# Side-chain changes in a nanobody directed at a DUF4145 domain-containing protein

The target is a bacterial DUF4145 domain-containing protein.

Target sequence: MIRRLIETLIIESFEKNNISHTIKNQTGDFFYLSDLISKTLTESSWNLSRNARQALPKLKDIGDKSAHSRRFNAVRNDIDKINPQIRVVVQELVYLAGLK

Starting nanobody, numbered sequentially along the chain: QVQLQESGGGLVQAGGSLRLSCAASGGVDSILFMAWFRQAPGKAREFAAGILVKRGRTDYEDSVKGRFTISRDNAKNTMYLQMNSLKPEDTAVYYCAATSLERDPDTGEPILNDYWGKGTQVTVSS

A model of the two together, with the target as the first chain:
């Protein structure tokens, strides 16, 4: 649930700012979570809060680890460890997407 | 507290269609995202489709893309899953899910909460 929510919020934030072309590959498909986070961190159209700048890399690390041979339980445990960071990221992305 | 109630499941022949509904009640104003998950016998629960509530941006698992359409009626607080071209592999319990951004009434801090329905059975016969 949370991975799909964050991916969708990032995409909406880029579309709200008319820069969604920067998060698509050459065939027009949107990037997955790890690359979406990298693009969010480097995007010059916005200034991330300090808390969001600190939390997004932690979520990117979990995205990278889940790409290969991660057991389902291990992925869930990693998400549970960073729940406060997830809240910070979700709040920031809601703001960037213009949903608040 | 958000409560979710699914309906519309049943038995259908391969190639047929079904429409699932999920009615949300309670703290619906705080819902950010709603989704359908499915669980086939002996398998893990998997994401099928999701919708960002206020903007309507949709997301689909590759195996259902082009066959399933998620939508929402904001006035009724009801999410739908239109399932077309059904295959026996689509046989599963389908769960409605919602993620809300709420505030702790004591501390004022934001809280992410997940809510799940009881599920509705979809069976696709050959």
């Amino acid at each position: 649930m949370i991975r799909r929510l964050i991916e969708t919020l990032i995409i909406e934030s880029f579309e709200k700012n008319n820069i969604s072309h920067t998060i698509k590959n050459q065939t027009g498909d949107f990037f997955y979570l790890s690359d979406l986070i990298s693009k969010t961190l480097t995007e010059s159209s916005w200034n991330l809060s300090r808390n969001a700048r600190q939390a997004l890399p932690k979520l990117k690390d979990i995205g990278d680890k889940s790409a290969h041979s991660r057991r389902f339980n291990a992925v869930r445990n990693d998400i549970d460890k960073i729940n406060p960071q997830i809240r910070v990221v979700v709040q920031e992305l809601v703001y960037l997407a213009g949903l608040k | 507290q958000v409560q979710l109630q699914e309906s519309g499941g049943g038995l259908v022949q391969a190639g047929g269609s079904l429409r699932l509904s999920c009615a949300a009640s309670g703290g619906v104003d705080s819902i950010l995202f709603m989704a359908w998950f499915r669980q086939a016998p002996g398998k893990a629960r998997e994401f099928a489709a999701g919708i960002l509530v206020k903007r309507g941006r949709t997301d689909y698992e590759d195996s259902v893309k082009g066959r399933f359409t998620i939508s929402r009626d904001n006035a009724k607080n009801t999410m739908y899953l239109q399932m077309n071209s059904l295959k026996p592999e689509d046989t599963a319990v389908y769960y409605c899910a919602a993620t809300s951004l709420e505030r702790d009434p004591d501390t004022g801090e934001p809280i992410l909460n997940d809510y799940w329905g009881k599920g509705t059975q979809v069976t696709v016969s050959s």

All structures and binding outcomes here come from computation, not experiment.

## CDR1 and the target's N-terminal residues

The first change, F33Y, replaces a binder phenylalanine that lies against the target's Met1, Arg4, Leu5 and Thr8. Predicted binding is equivalent to that of the starting sequence, which remains the working design. Tyr33 touches the same residues, so its hydroxyl apparently adds little.

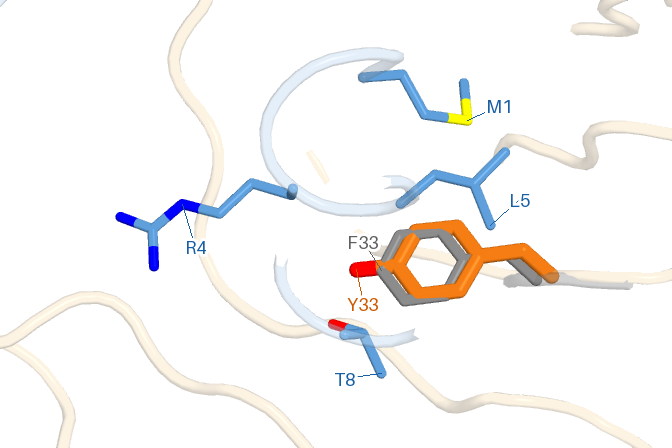
F33Y beside target Met1, Arg4, Leu5 and Thr8, with the old side chain gray, the new one orange and the target blue. Dashes in these pictures mark polar contacts in a single prediction; the text counts only contacts that most of the models share.

## CDR2 and the target's glutamates

R55Y is paired with L112A. Binder Arg55 forms a salt bridge with target Glu12 and hydrogen-bonds to the target backbone at Ala97 and Gly98, while binder Leu112 covers Ile86 and Val90. The binder bearing both changes is predicted to underperform the working design by far. It cannot be placed reliably on the target, and either the lost charge or the lost hydrophobic bulk could be responsible.

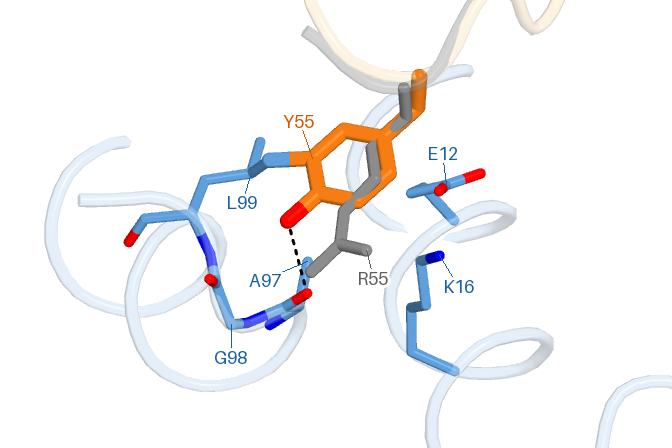
R55Y with target Glu12, Lys16, Ala97, Gly98 and Leu99.

R55K and R57Y alter that arginine and the binder's Arg57, which runs along target Thr8 and Ile11 and forms salt bridges with Glu12 and Glu15. Together they likely make a much looser binder. Again no dependable pose emerges. A positive charge at 55 is thus insufficient when Arg57 is also replaced.

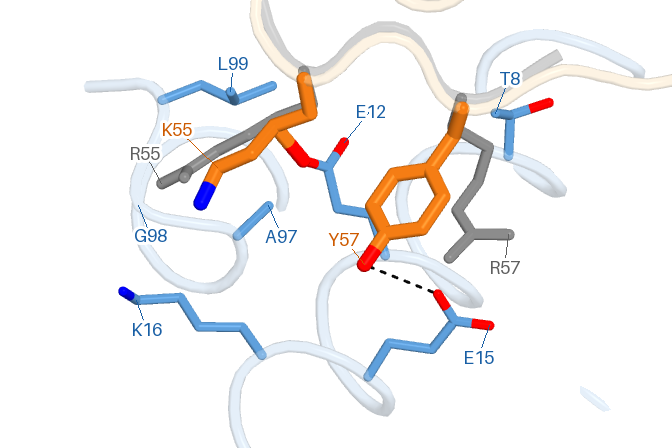
R55K and R57Y near target Thr8, Glu12, Glu15 and Lys16.

R57V replaces the same arginine, while P110L replaces a binder proline that touches target Gln91 and hydrogen-bonds through its backbone to Arg87. Set against the working design, this variant is computed to bind less well. Val57 reaches only Thr8 and Glu12, and Leu110 keeps only the Gln91 contact. The lost salt bridges and hydrogen bond may both contribute.

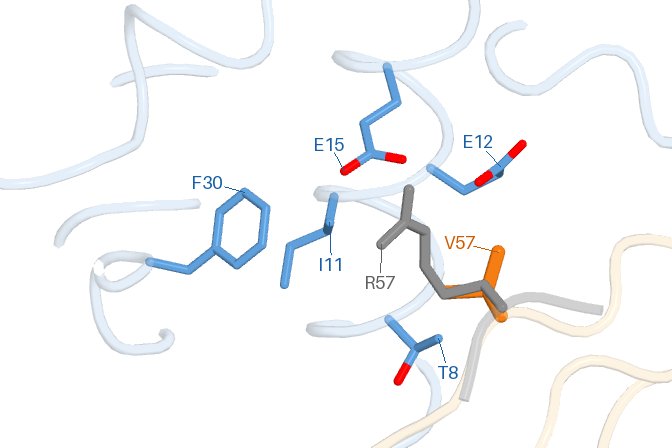
R57V with target Thr8, Ile11, Glu12 and Glu15.

R57K alone changes the group that pairs with the target's Glu12 and Glu15. Predicted engagement of the target wanes. Lys57 bridges to Glu15 but merely touches Glu12, suggesting that arginine's broad guanidinium group serves two carboxylates better than a single amine does. The working design keeps both arginines.

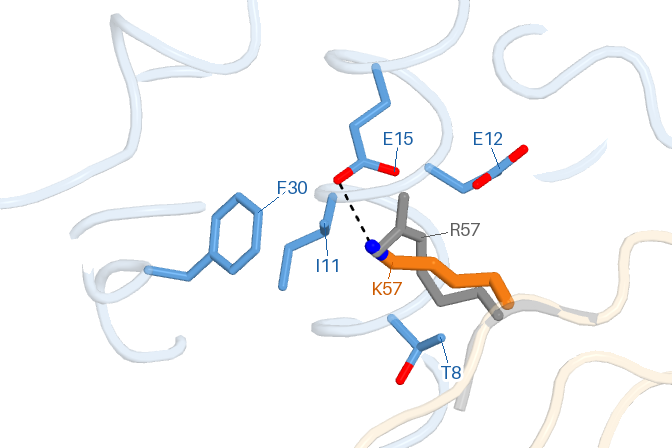
R57K with target Thr8, Ile11, Glu12 and Glu15.

## Around the target's Met1, Arg4 and Val90

A35H enlarges a binder alanine that only grazes target Met1, and L112N replaces the leucine on Ile86 and Val90. This variant is predicted to bind less strongly than the working design. His35 meets Met1, but the binder's Phe33 and Ala97 lose it, and Asn112 retains only Val90. Crowding around Met1 and a polar amide on a hydrophobic patch are both plausible costs.

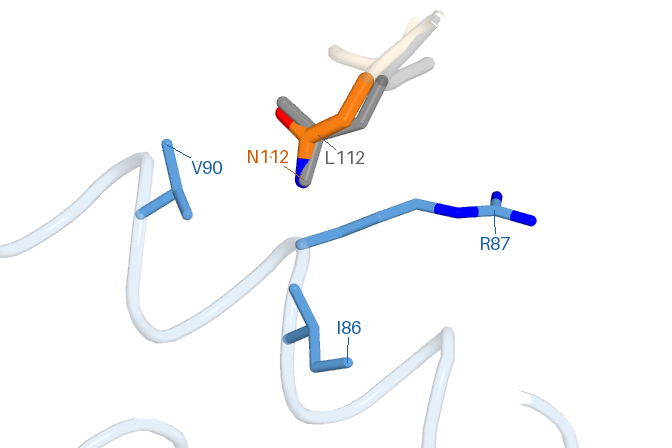
L112N with target Ile86, Arg87 and Val90.

D59F removes the binder aspartate paired with target Arg4, and T99I replaces a threonine touching target Leu5. Against the working design, modelled binding is weaker. Ile99 adds contacts with Met1 and Ile2, while Phe59 rests against Arg4 without balancing its charge. The missing salt bridge is a likely cost, although the two changes are not tested separately.

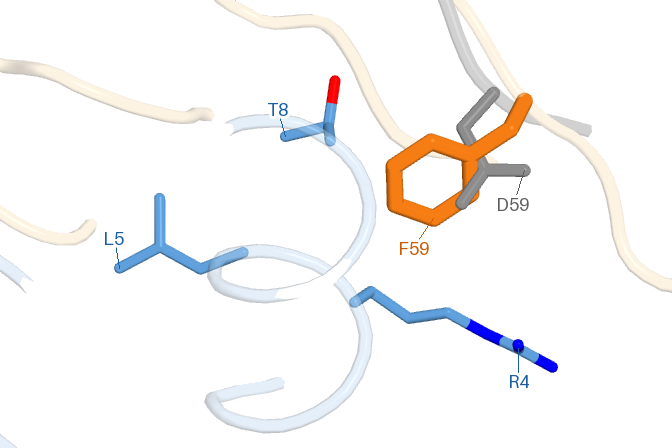
D59F with target Arg4, Leu5 and Thr8.

## CDR3 and the target's C-terminal helix

I111V shortens a binder residue at the fringe of target Arg87. The variant is predicted to perform like the working design and is not retained. Val111 is equally peripheral, which probably explains why the missing carbon matters little.

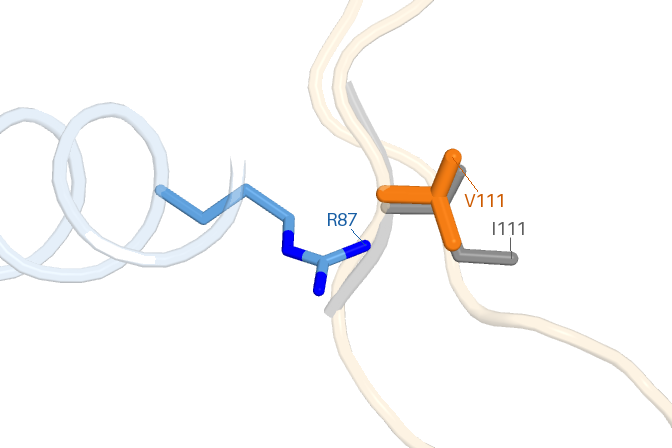
I111V beside target Arg87.

L101Y and L112M replace two binder leucines, the first only brushing target Gln91 and Lys100, the second lying on Ile86 and Val90. The pair likely makes a tighter binder, and this variant becomes the working design. Tyr101 settles against Val90 and Gln91, while Met112 spans Ile82, Arg87 and Val90. The larger ring and longer, flexible chain seem to cover the helix more fully, though their individual shares are unknown.

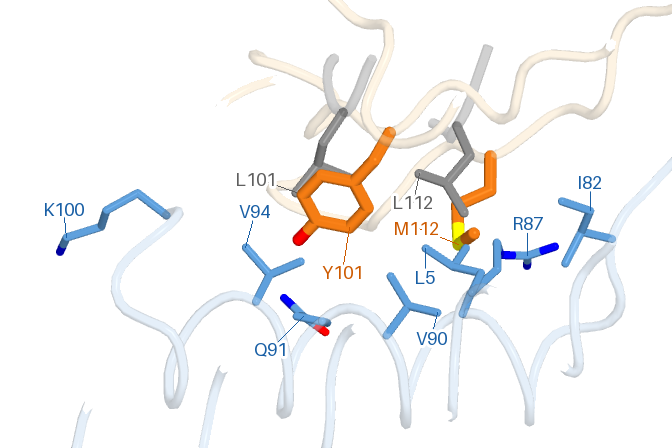
L101Y and L112M with target Ile82, Arg87, Val90 and Gln91.

D114E lengthens a binder aspartate that touches target Ile82. Its computed binding is superior to that of the working design, and the change is carried forward. Glu114 keeps Ile82 and also reaches Met1 and Ile2. Since the charge is unchanged, the extra reach probably accounts for the gain.

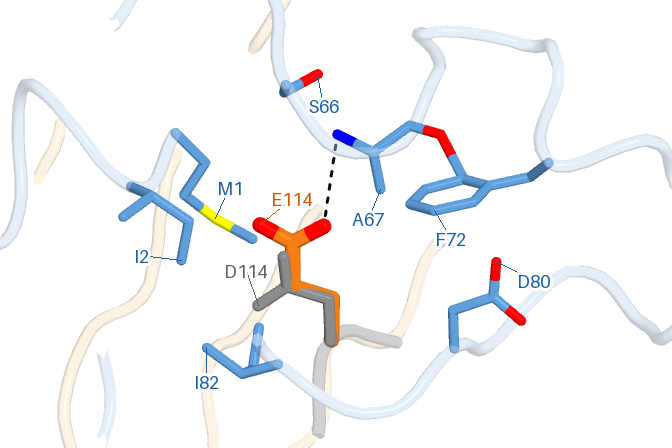
D114E with target Met1, Ile2 and Ile82.

T99I returns, now with R103E. In the working design, Thr99 touches target Leu5 and Arg103 touches Gln91. Predicted engagement intensifies, and both changes are kept. Ile99 contacts Met1, Ile2 and Leu5, while Glu103 hydrogen-bonds to Gln91 and Tyr95. Elsewhere in the binder, Met112 gains target Ile86 and Glu114 gives up Ile2. Better hydrophobic filling and the new hydrogen bonds may both help, and the result hints that D59F drove the earlier decline.

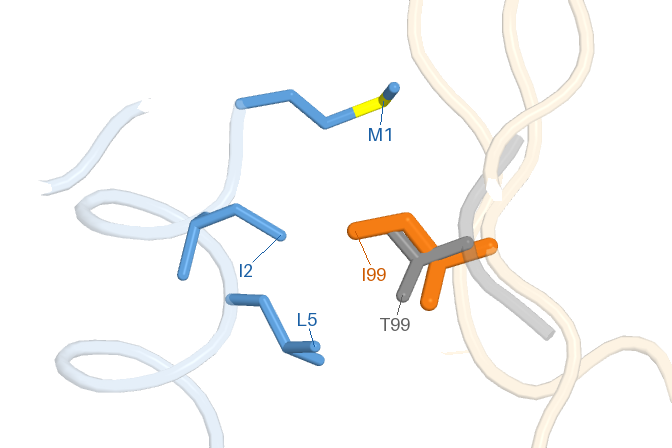
T99I with target Met1, Ile2 and Leu5.

P110M replaces the binder proline, which now rests on target Arg87 and Gln91. The variant is expected to bind less strongly than the working design. The pose shifts and Met110 scarcely reaches either residue. Binder Glu103 loses both hydrogen bonds, and the Gly108 backbone loses its bond to Gln91. Proline's rigidity probably holds this loop in position.

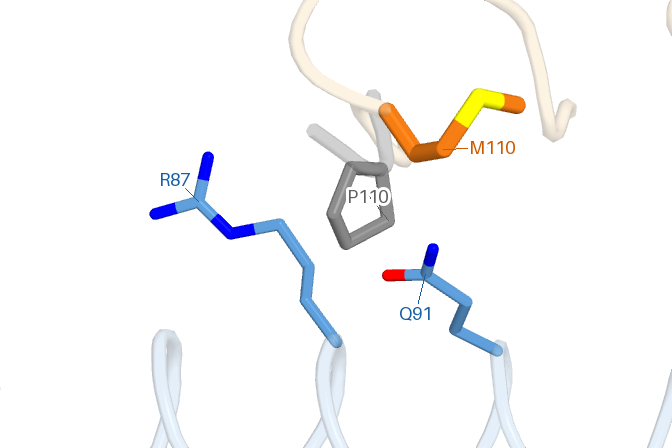
P110M with target Arg87 and Gln91.

## CDR1 and the base of CDR3

L32R and I99F replace binder Leu32, on target Leu5 and Val94, and binder Ile99, on Met1, Ile2 and Leu5. Relative to the working design, predicted binding is far weaker. Arg32 leaves its hydrophobic partners to hydrogen-bond with the backbone of target Leu99, and Phe99 trades Ile2 for Val90. Binder Phe33, Leu52 and Ala97 each lose a contact. Added charge and bulk may disturb the fit more than new contacts can repay.

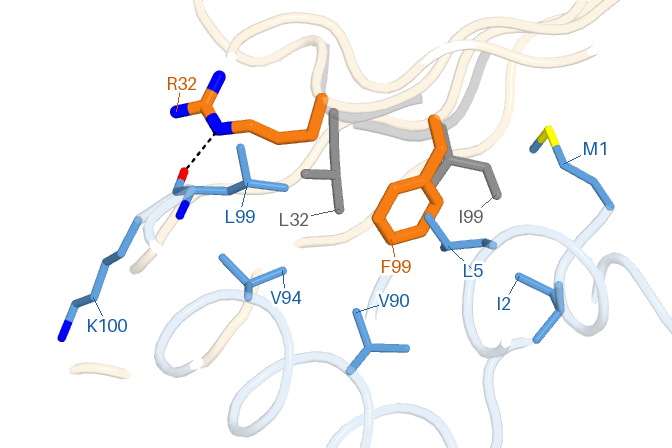
L32R and I99F with target Met1, Ile2, Leu5, Val90, Val94 and Leu99.

A98P alters a binder alanine with only slight contact to target Met1. The variant is modelled to underperform the working design. Pro98 has no consistent partner, and binder Ile99 loses Ile2, Arg57 sits less closely against Glu12, and Glu103 loses its bond to Tyr95. Proline may distort the backbone where CDR3 begins, with effects farther away.

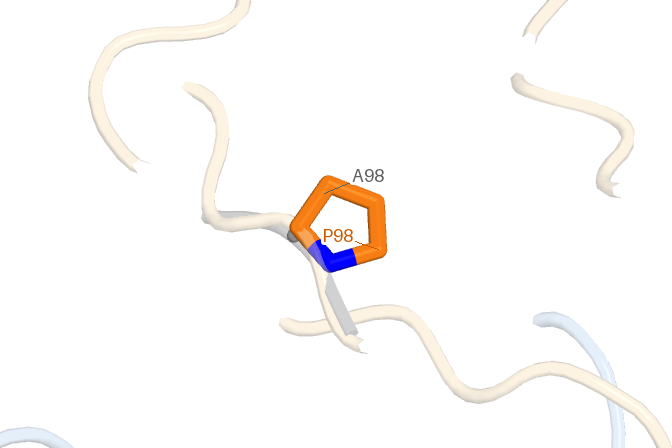
A98P, with the previous binder overlaid on the new pose and no target residue near enough to draw.

L32T and A97V replace the binder leucine on target Leu5 and Val94 and the binder alanine on Met1. They likely make a looser binder than the working design. Thr32 makes no lasting contact. Val97 still touches Met1, but binder Trp116 loses that residue and Ile99 loses Ile2. Threonine seems too short and polar for its site, and valine may crowd its neighbours.

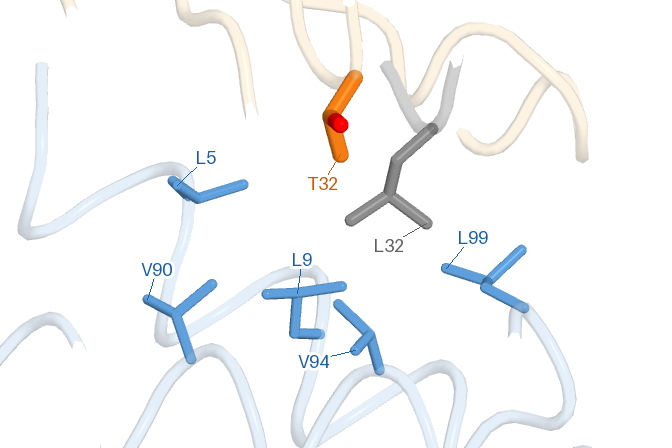
L32T with target Leu5, Leu9, Val90 and Val94.

A35G trims the binder alanine at the edge of target Met1, while Y101W enlarges the tyrosine now touching Val90, Gln91 and Lys100. Predicted binding is inferior to that of the working design. Gly35 has no stable contact, Trp101 exchanges Val90 for Val94, and binder Met112 loses Ile86. The larger ring may fit less well, or glycine may loosen the scaffold.

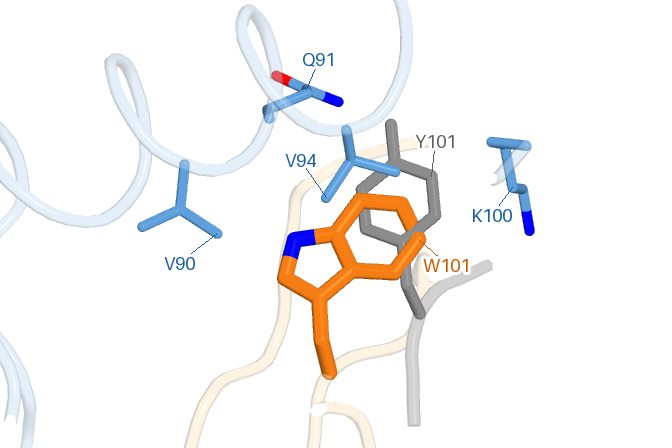
Y101W with target Val90, Gln91, Val94 and Lys100.

## What the target asks of a binder

The best design carries T99I, L101Y, R103E, L112M and D114E, all in CDR3. It is predicted to bind far better than the starting nanobody, with a confidently modelled interface.

Final sequence: QVQLQESGGGLVQAGGSLRLSCAASGGVDSILFMAWFRQAPGKAREFAAGILVKRGRTDYEDSVKGRFTISRDNAKNTMYLQMNSLKPEDTAVYYCAAISYEEDPDTGEPIMNEYWGKGTQVTVSS

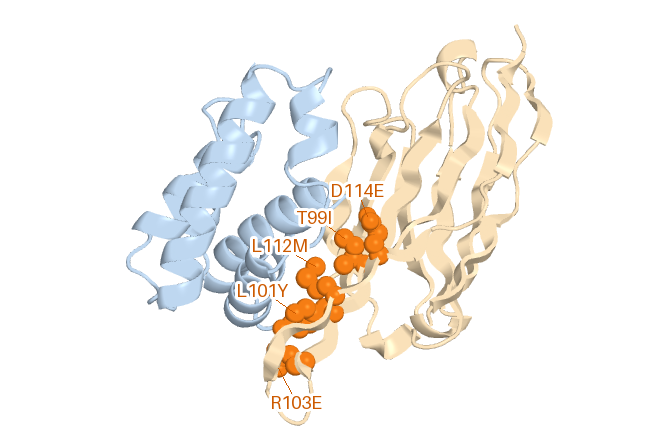
The final complex, with the target pale blue, the binder pale orange and the changed side chains as orange spheres.

The predictions favor complementary charges along the target's first helix: binder Arg55 and Arg57 facing Glu12 and Glu15, and Asp59 and Glu61 facing Arg4. The support is most direct for Arg57, where even lysine falls short.

Around target Met1, Ile2 and Leu5, they favor closely fitted nonpolar side chains: leucine at binder position 32, phenylalanine or tyrosine at 33, isoleucine at 99, and alanines at 35 and 97. Glutamate at 114 reaches this region better than aspartate.

Along the target's C-terminal helix, the favored binder combines Tyr101 and Met112 over Val90 and its neighbours, Glu103 accepting hydrogen bonds from Gln91 and Tyr95, and Pro110 supporting the loop.

The predictions argue against removing proline at 110 or introducing it at 98. Variants that give up salt bridges, put polar residues at 32 or 112, or place bulkier rings at 99 or 101 also fare worse, although most of that evidence comes from paired changes.